A minibinder against BgtE-20048 from Blumeria graminis

The surface of BgtE-20048 that this binder covers brings together a short stretch of helix, parts of several strands and the neighbouring loops. Aliphatic and aromatic side chains lie there alongside serines and charged groups. The binder is a helical protein of 73 residues that faces the site mainly with its second and third helices.

Target sequence: MKFLSAASTAALAGLLLLVPTAHGASYFKCSEDQNFAISALDRLIHYCDVNIAKSGDPVGPDGKACKTNRWRQFTPRGSSVEYILQLIDIAPFFRIYEKSYKDYHLNPDGTWELCPYHNDT

Starting binder sequence: ELEEMLRAVEEEMGEDFKKPPFPFFGEMARDRIRRVGEEIEGASPEERRRRLAELRRHLAEMVRMYKEIKAGR

The predicted pose of the binder on its target:
């Protein structure tokens, strides 16, 4: 039996011992009570593709286009809002933007505003 | 080696790591490991250790995030 194999497994298992599963305190907080829980992103991630990114979208951390999903949905307060999900290589590995028209007179096409990430453990 | 880290991450996530939508985690991990390997080439032993510790933390966060998504029911 090789000690090194056992030691490697134990070390990584220690890192991953957290496998079960604090539910579900991580989320992106957008305007109008629209939250996107990390645990609910599976479907949205499925549709992310670099070919969906287009000019005017937020760029990734390296200045390049990201795998992107774009959709529109109603907020709990009833507004129809456009969103972007980006997949990035910096924890927490996702960004969500909402399109804002707060400055409509300066930016009639709207601006992408980052929804803050919250990890409420 | 750095390839051992990638293998350990993929093994821990199991078959789901290779199924949509999670292949992007594999791509990101592989690219990050390669890039770190290039960055530590010729680096001092202290810088090498620091970069590798950061990489381990990054990969552990990636696995934790993957598991939070999978636990979403």
């Amino acid at each position: 039996m090789k000690f090194l194999s056992a030691a490697s497994t134990a070390a990584l298992a220690g890192l991953l011992l957290l496998v079960p599963t604090a539910h579900g305190a991580s989320y992106f907080k957008c305007s109008e009570d629209q939250n996107f829980a990390i645990s609910a992103l599976d479907r949205l991630i499925h549709y992310c593709d670099v070919n969906i990114a287009k000019s005017g979208d937020p760029v990734g951390p390296d200045g390049k286009a990201c795998k992107t999903n774009r959709w529109r949905q109603f907020t709990p307060r009833g507004s129809s809002v456009e969103y972007i999900l980006q997949l990035i290589d910096i924890a927490p590995f996702f960004r969500i933007y909402e399109k804002s028209y707060k400055d409509y007179h300066l930016n009639p096409d709207g601006t992408w505003e980052l929804c803050p990430y919250h990890n409420d453990t | 080696e750095l390839e051992e880290m990638l293998r350990a991450v993929e093994e821990e996530m199991g078959e789901d790591f290779k199924k949509p939508p999670f292949p992007f985690f594999g791509e990101m991990a592989r690219d990050r490991i390669r890039r770190v390997g290039e960055e530590i080439e010729g680096a001092s032993p202290e810088e090498r250790r620091r970069r590798l510790a950061e990489l381990r933390r990054h990969l552990a966060e990636m696995v934790r995030m993957y598991k939070e998504i999978k636990a979403g029911r």

All structures and effects on binding are computed, not measured, and may be mistaken. Each round makes replacements in the parent, the best design so far.

Round 1 makes E12->N/I69->K, and the variant ranks far lower than the parent. Binder E12, in helix 1, has no lasting contact, whereas I69, in helix 3, rests against target I38, D42 and F94. The variant has no reliable placement on the target. A charge probably suits this largely nonpolar spot poorly, although neither replacement is tested alone.

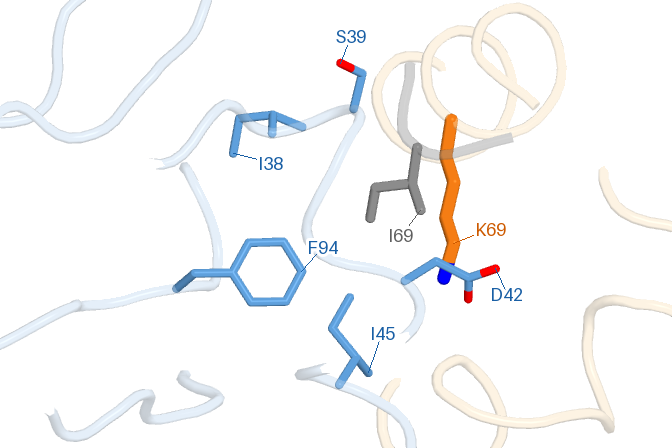
I69->K laid onto the parent's pose near target I38, D42 and F94, with the old side chain gray, the new one orange and target residues blue. Each close-up shows one of several predicted models, with close polar atoms joined by dashes; the text follows the consensus of the predictions, so the two can differ.

In round 2, M62->F/I69->M is predicted to bind more weakly. Binder position 62, also in helix 3, still meets target F93, and the methionine at 69 keeps the isoleucine's partners while reaching target I45. However, the binder shifts, and its E27 loses a salt bridge to target K67. The bulkier or longer side chains may fit only by displacing the binder.

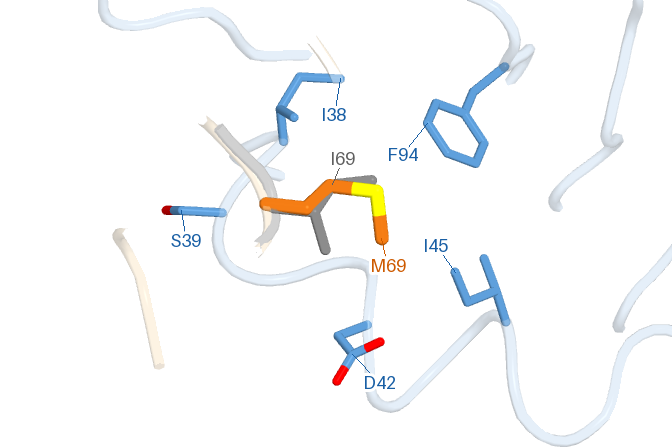
I69->M among target I38, D42, I45 and F94.

Round 3, R32->L, ranks far lower. The arginine, in helix 2, only grazes target D89, yet with leucine no dependable complex emerges. So slight a contact does not explain the loss, though longer-range attraction to the aspartate may contribute.

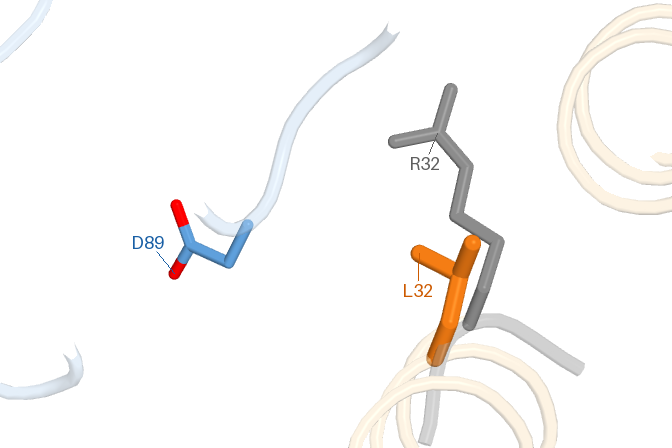
R32->L beside target D89.

With H58->R/K67->Y in round 4, predicted binding is much weaker. Both positions lie in helix 3. Binder H58 hydrogen-bonds to target D89 and lies against it and F93, while the binder's own K67 has no stable partner. The variant's position is uncertain. Loss of the histidine is the likelier cause, since its ring offers both a polar edge and a flat face.

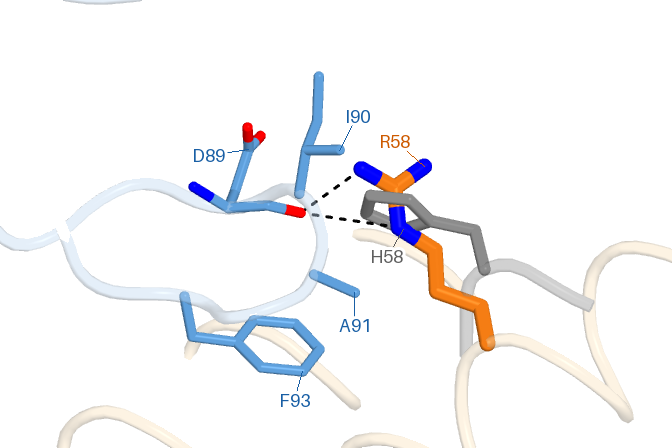
H58->R with target D89, I90, A91 and F93.

Round 5 brings H58->D/E61->V, which ranks lower. The aspartate loses the hydrogen bond and merely brushes target I90, A91 and F93. A turn along the helix, valine keeps the glutamate's contact with target F93 and adds A91. The binder moves, taking its F25 and M65 off target F93 and its M28 off target D89. Repulsion between the new aspartate and target D89 may drive the movement.

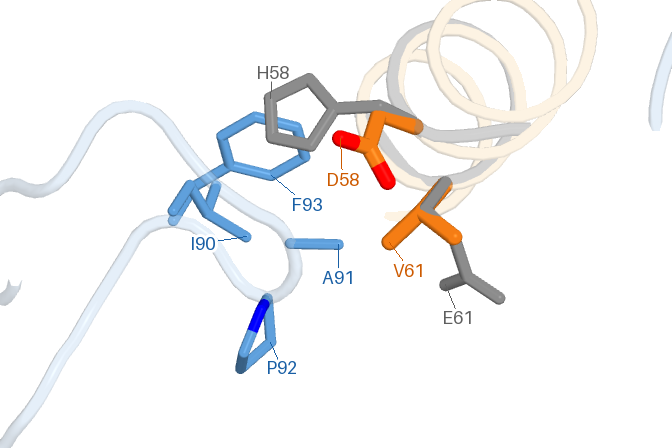
H58->D/E61->V near target I90, A91, P92 and F93, with the parent laid onto the new pose.

The pair H58->R/K67->E ranks far lower in round 6. Again no reliable arrangement replaces the histidine's contacts with target D89 and F93. The same result with a very different residue at binder position 67 points toward the shared arginine.

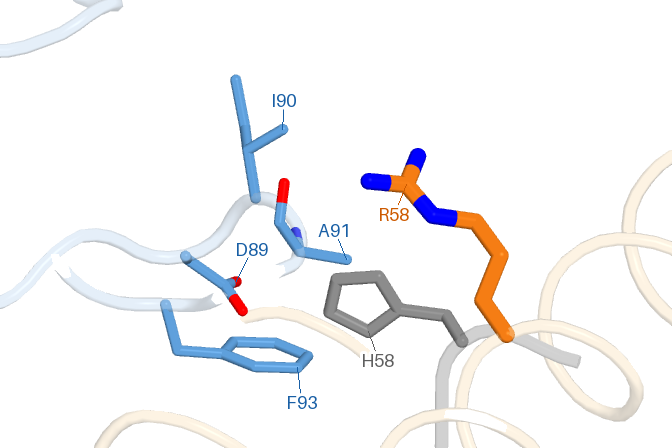
H58->R laid onto the parent's pose beside target D89 and F93.

In round 7, E12->K/R32->A is expected to bind more weakly. Of the two original residues, only R32 even skims the target, at D89, and the variant cannot be placed with confidence. The contacts explain little, but the direction agrees with the earlier removal of this arginine.

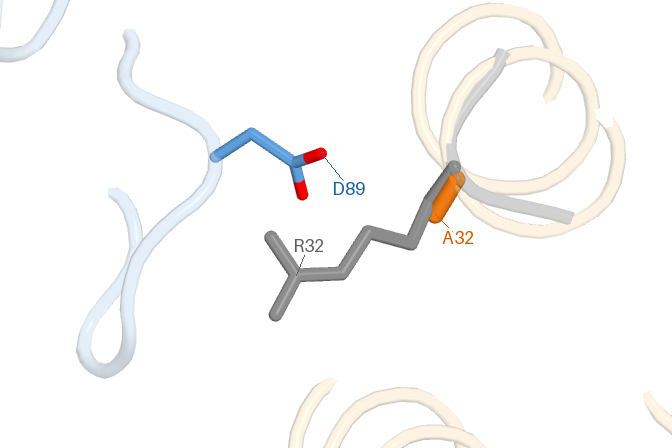
R32->A laid onto the parent's pose near target D89.

Round 8, F24->H, leaves the ranking about level, and the parent is retained. In helix 2, the phenylalanine lies against target I45 and L87. Histidine keeps L87 but exchanges I45 for contact and a hydrogen bond with target K67. The polar gain plausibly offsets the nonpolar loss.

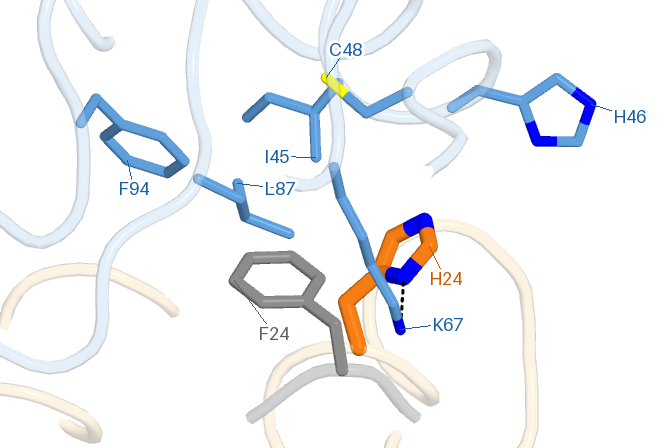
F24->H among target I45, K67, L87 and F94.

Round 9 makes H58->R alone, and predicted binding is far weaker. With no trustworthy pose once more, this replacement suffices to reproduce rounds 4 and 6. Although its charge complements target D89, arginine may be too long or flexible for the space beside target F93.

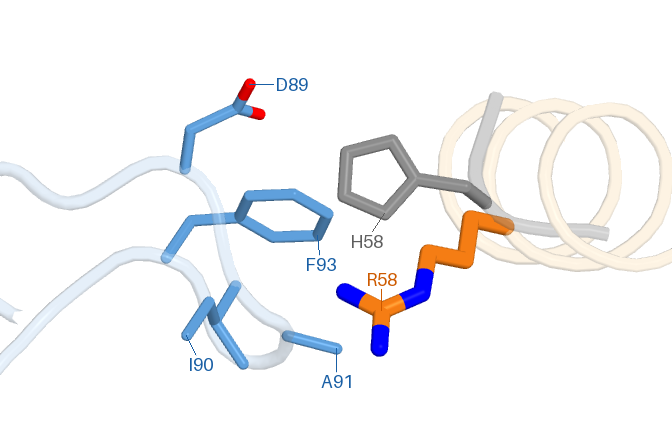
H58->R overlaid on the parent's pose with target D89, I90, A91 and F93.

In round 10, M28->F/M65->V is predicted to bind more tightly and becomes the parent. In helix 2, binder M28 touches only target D89, whereas phenylalanine spreads across L87, I88 and D89. In helix 3, valine keeps the methionine's contacts with target P92, F93 and F94 but gives up I38. The pose shifts. A broad ring on one helix and a compact side chain on the other may seat the binder better, but their shares cannot be separated.

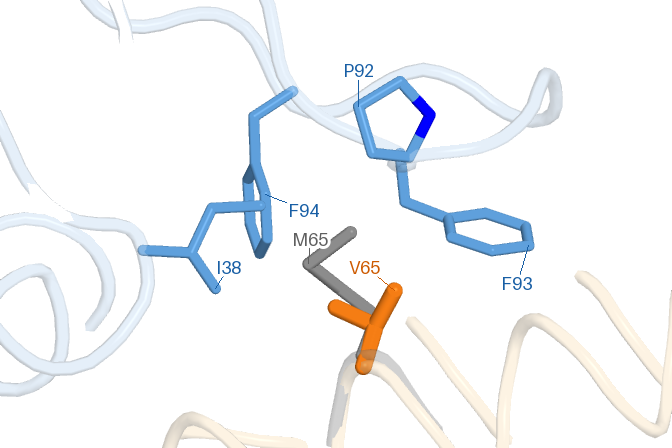
M65->V near target I38, P92, F93 and F94, with the earlier binder laid onto the new pose.

Round 11, P23->N/H58->Y, ranks higher, and both replacements are carried forward. Binder position 23, early in helix 2, has no persistent contact in either form. Tyrosine lies against target D89 and F93 as histidine does, but hydrogen-bonds to the D89 backbone. As the binder resettles, its F22 meets target I45, its E61 leaves target F93, and its R32 and R73 lose salt bridges to target D89 and D42, respectively. A ring with a polar tip seems to suit position 58, though removing the proline could also matter.

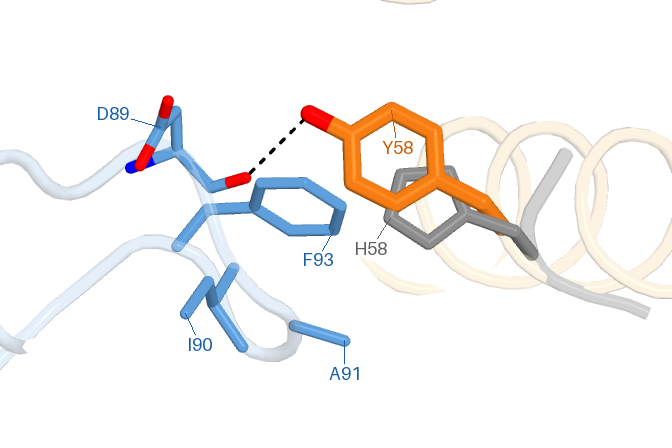
H58->Y beside target D89, I90, A91 and F93.

F22->L, in round 12, tightens predicted binding and gives the next parent. Both side chains, at the start of helix 2, contact target I45. Elsewhere, binder P21 leaves I45, binder R64 gains a hydrogen bond to target S26, and binder R73 recovers its salt bridge to target D42. The smaller leucine may help indirectly by letting helix 3 settle.

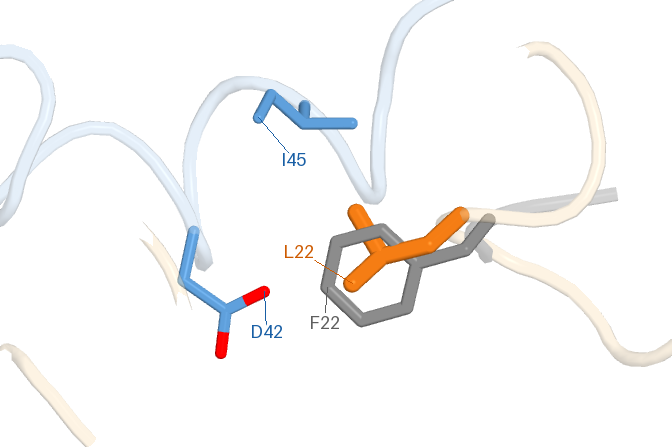
F22->L near target D42 and I45.

Round 13 makes R32->W/G72->I and ranks far lower. In this parent, R32 hydrogen-bonds to the backbone of target D89, which tryptophan hardly reaches. At the end of helix 3, isoleucine loses the glycine's faint contact with target S39. Binder P21 regains target I45, but binder R73 parts from target D42. Either lost polar link could contribute.

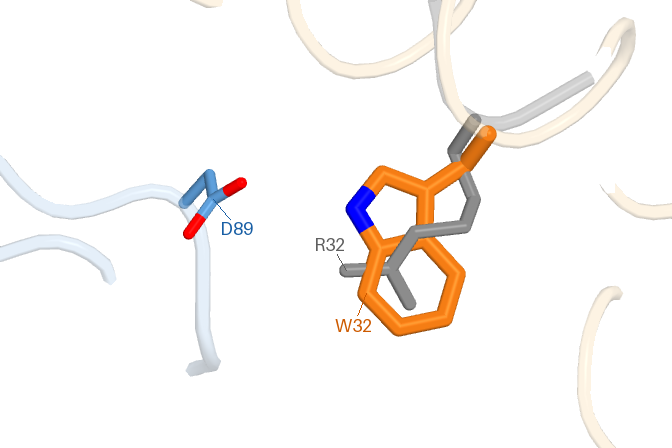
R32->W beside target D89.

In round 14, P21->H/A71->S is predicted to bind more weakly. The proline, in the loop before helix 2, rests on target H46. Histidine keeps that contact and adds target I45 and a hydrogen bond to D42, while the serine in helix 3 newly grazes target S39. Binder F28 gains target L87, but binder L22 loses I45. The additions may not repay the loss of that contact or of proline's rigidity.

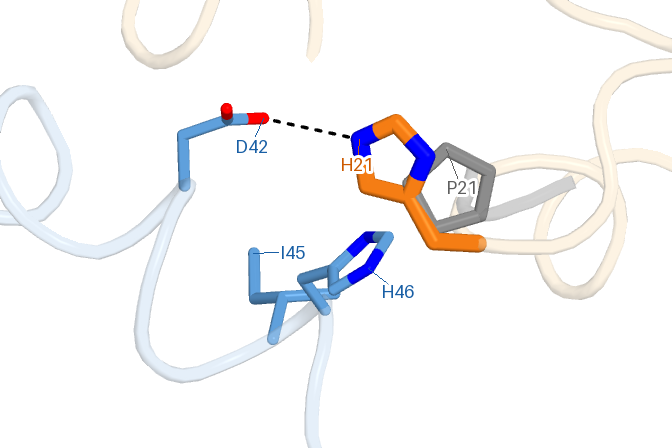
P21->H near target D42, I45 and H46, with the parent laid onto the new pose.

Y58->Q/E68->R ranks far lower in round 15. Glutamine loses the tyrosine's hold on target D89 and scarcely meets F93. Binder E68, in helix 3, lies against target G24, S26 and I38 and hydrogen-bonds to both the backbone and side chain of S26; arginine retains only a bond to S26. Binder R64 also loses its bonds to target S26 and Y117, and binder V65 loses target I38, which it reaches in this parent. Both replacements probably carry a cost.

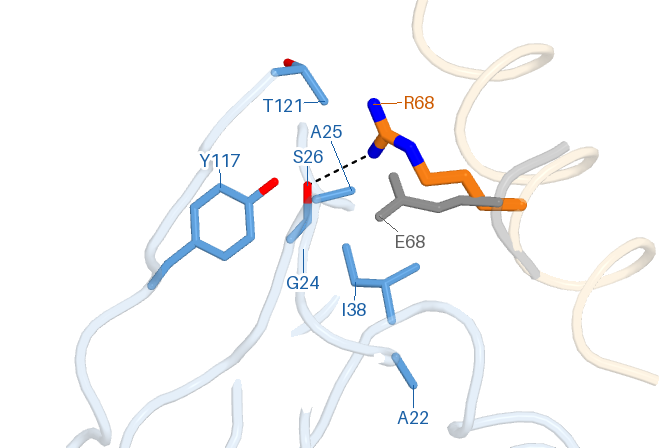
E68->R among target G24, S26, I38 and Y117.

Round 16, I69->W, greatly weakens predicted binding. Tryptophan keeps target I38 and D42 but trades F94 for S39, while binder P21 picks up target I45. The indole appears too large to sit against F94 as the branched isoleucine does.

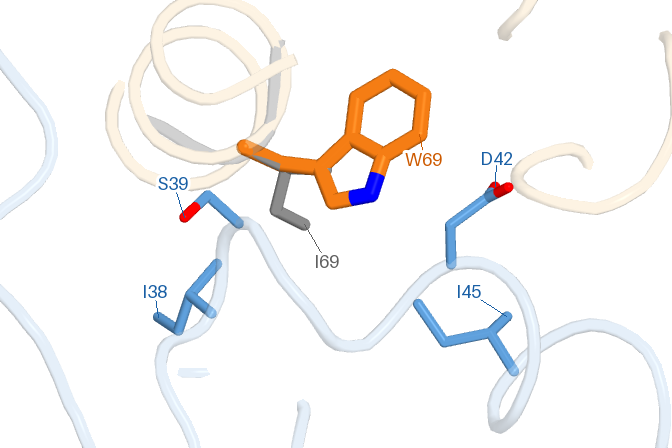
I69->W near target I38, S39, D42 and I45, with the parent laid onto the new pose.

With R35->F in round 17, the design ranks lower. This arginine in helix 2 forms a salt bridge with target D89, whereas phenylalanine finds no lasting partner. The missing charge pair is the simplest explanation.

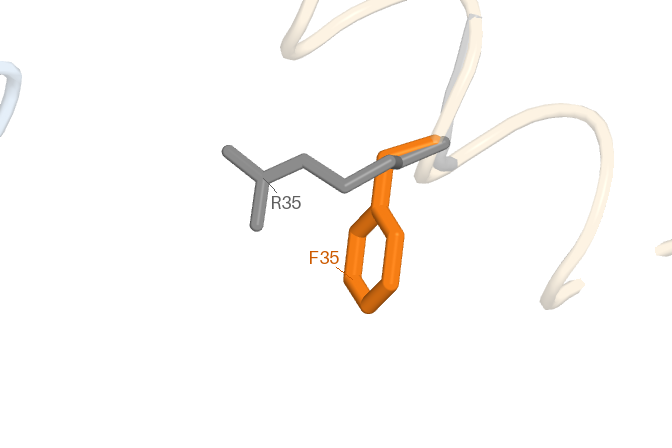
R35->F with the parent laid onto the new pose and no target residue close enough to draw.

In round 18, E68->T/G72->Q is expected to bind more weakly. Threonine touches target I38 and S39 but lacks the glutamate's hydrogen bonds to S26, and glutamine rests on S39, which glycine only brushes. As in round 15, binder R64 loses target S26 and Y117, and binder V65 loses target I38. The repetition suggests that E68 helps organize its neighbours.

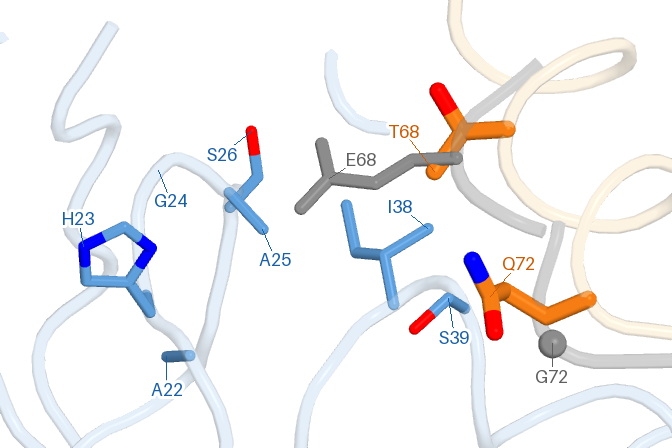
E68->T/G72->Q near target G24, S26, I38 and S39.

The best design is that of round 12, which carries F22->L/P23->N/M28->F/H58->Y/M65->V. It ranks far higher than the start, and its interface is predicted with confidence.

Final binder sequence: ELEEMLRAVEEEMGEDFKKPPLNFFGEFARDRIRRVGEEIEGASPEERRRRLAELRRYLAEMVRVYKEIKAGR

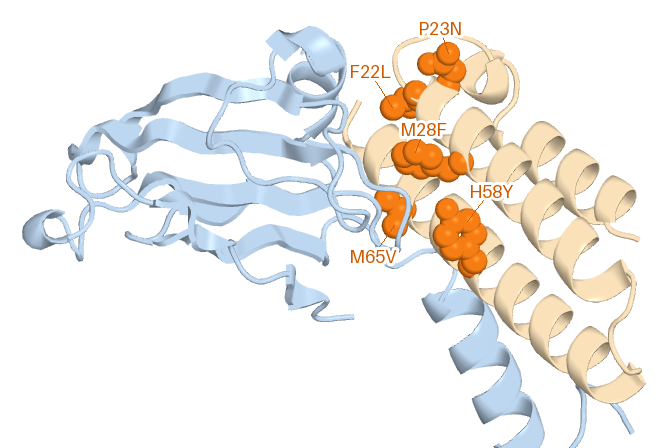
The final complex, with the target pale blue, the binder pale orange and side chains that differ from the start as orange spheres.

The predictions favor a closely fitted nonpolar centre. Binder L22, F24, F25 and F28 cover target I45, L87, I88, F93 and F94, while binder M62, V65 and I69 cover target I38 and P92 through F94. Leucine is preferred to phenylalanine at binder position 22, and isoleucine to tryptophan at 69. Support for F28, V65 and Y58 comes only from paired replacements.

Around that centre, they favor specific polar partners. Target D89 takes a hydrogen-bonding ring at binder position 58 and arginines at 32 and 35, target S26 takes binder E68 and R64, and target D42 pairs with binder R73. They disfavor arginine at 58, bulk at 69 and removal of R32 or R35, and probably also charge at 69, other side chains without a ring at 58, and loss of E68. Added contacts alone do not ensure tighter predicted binding.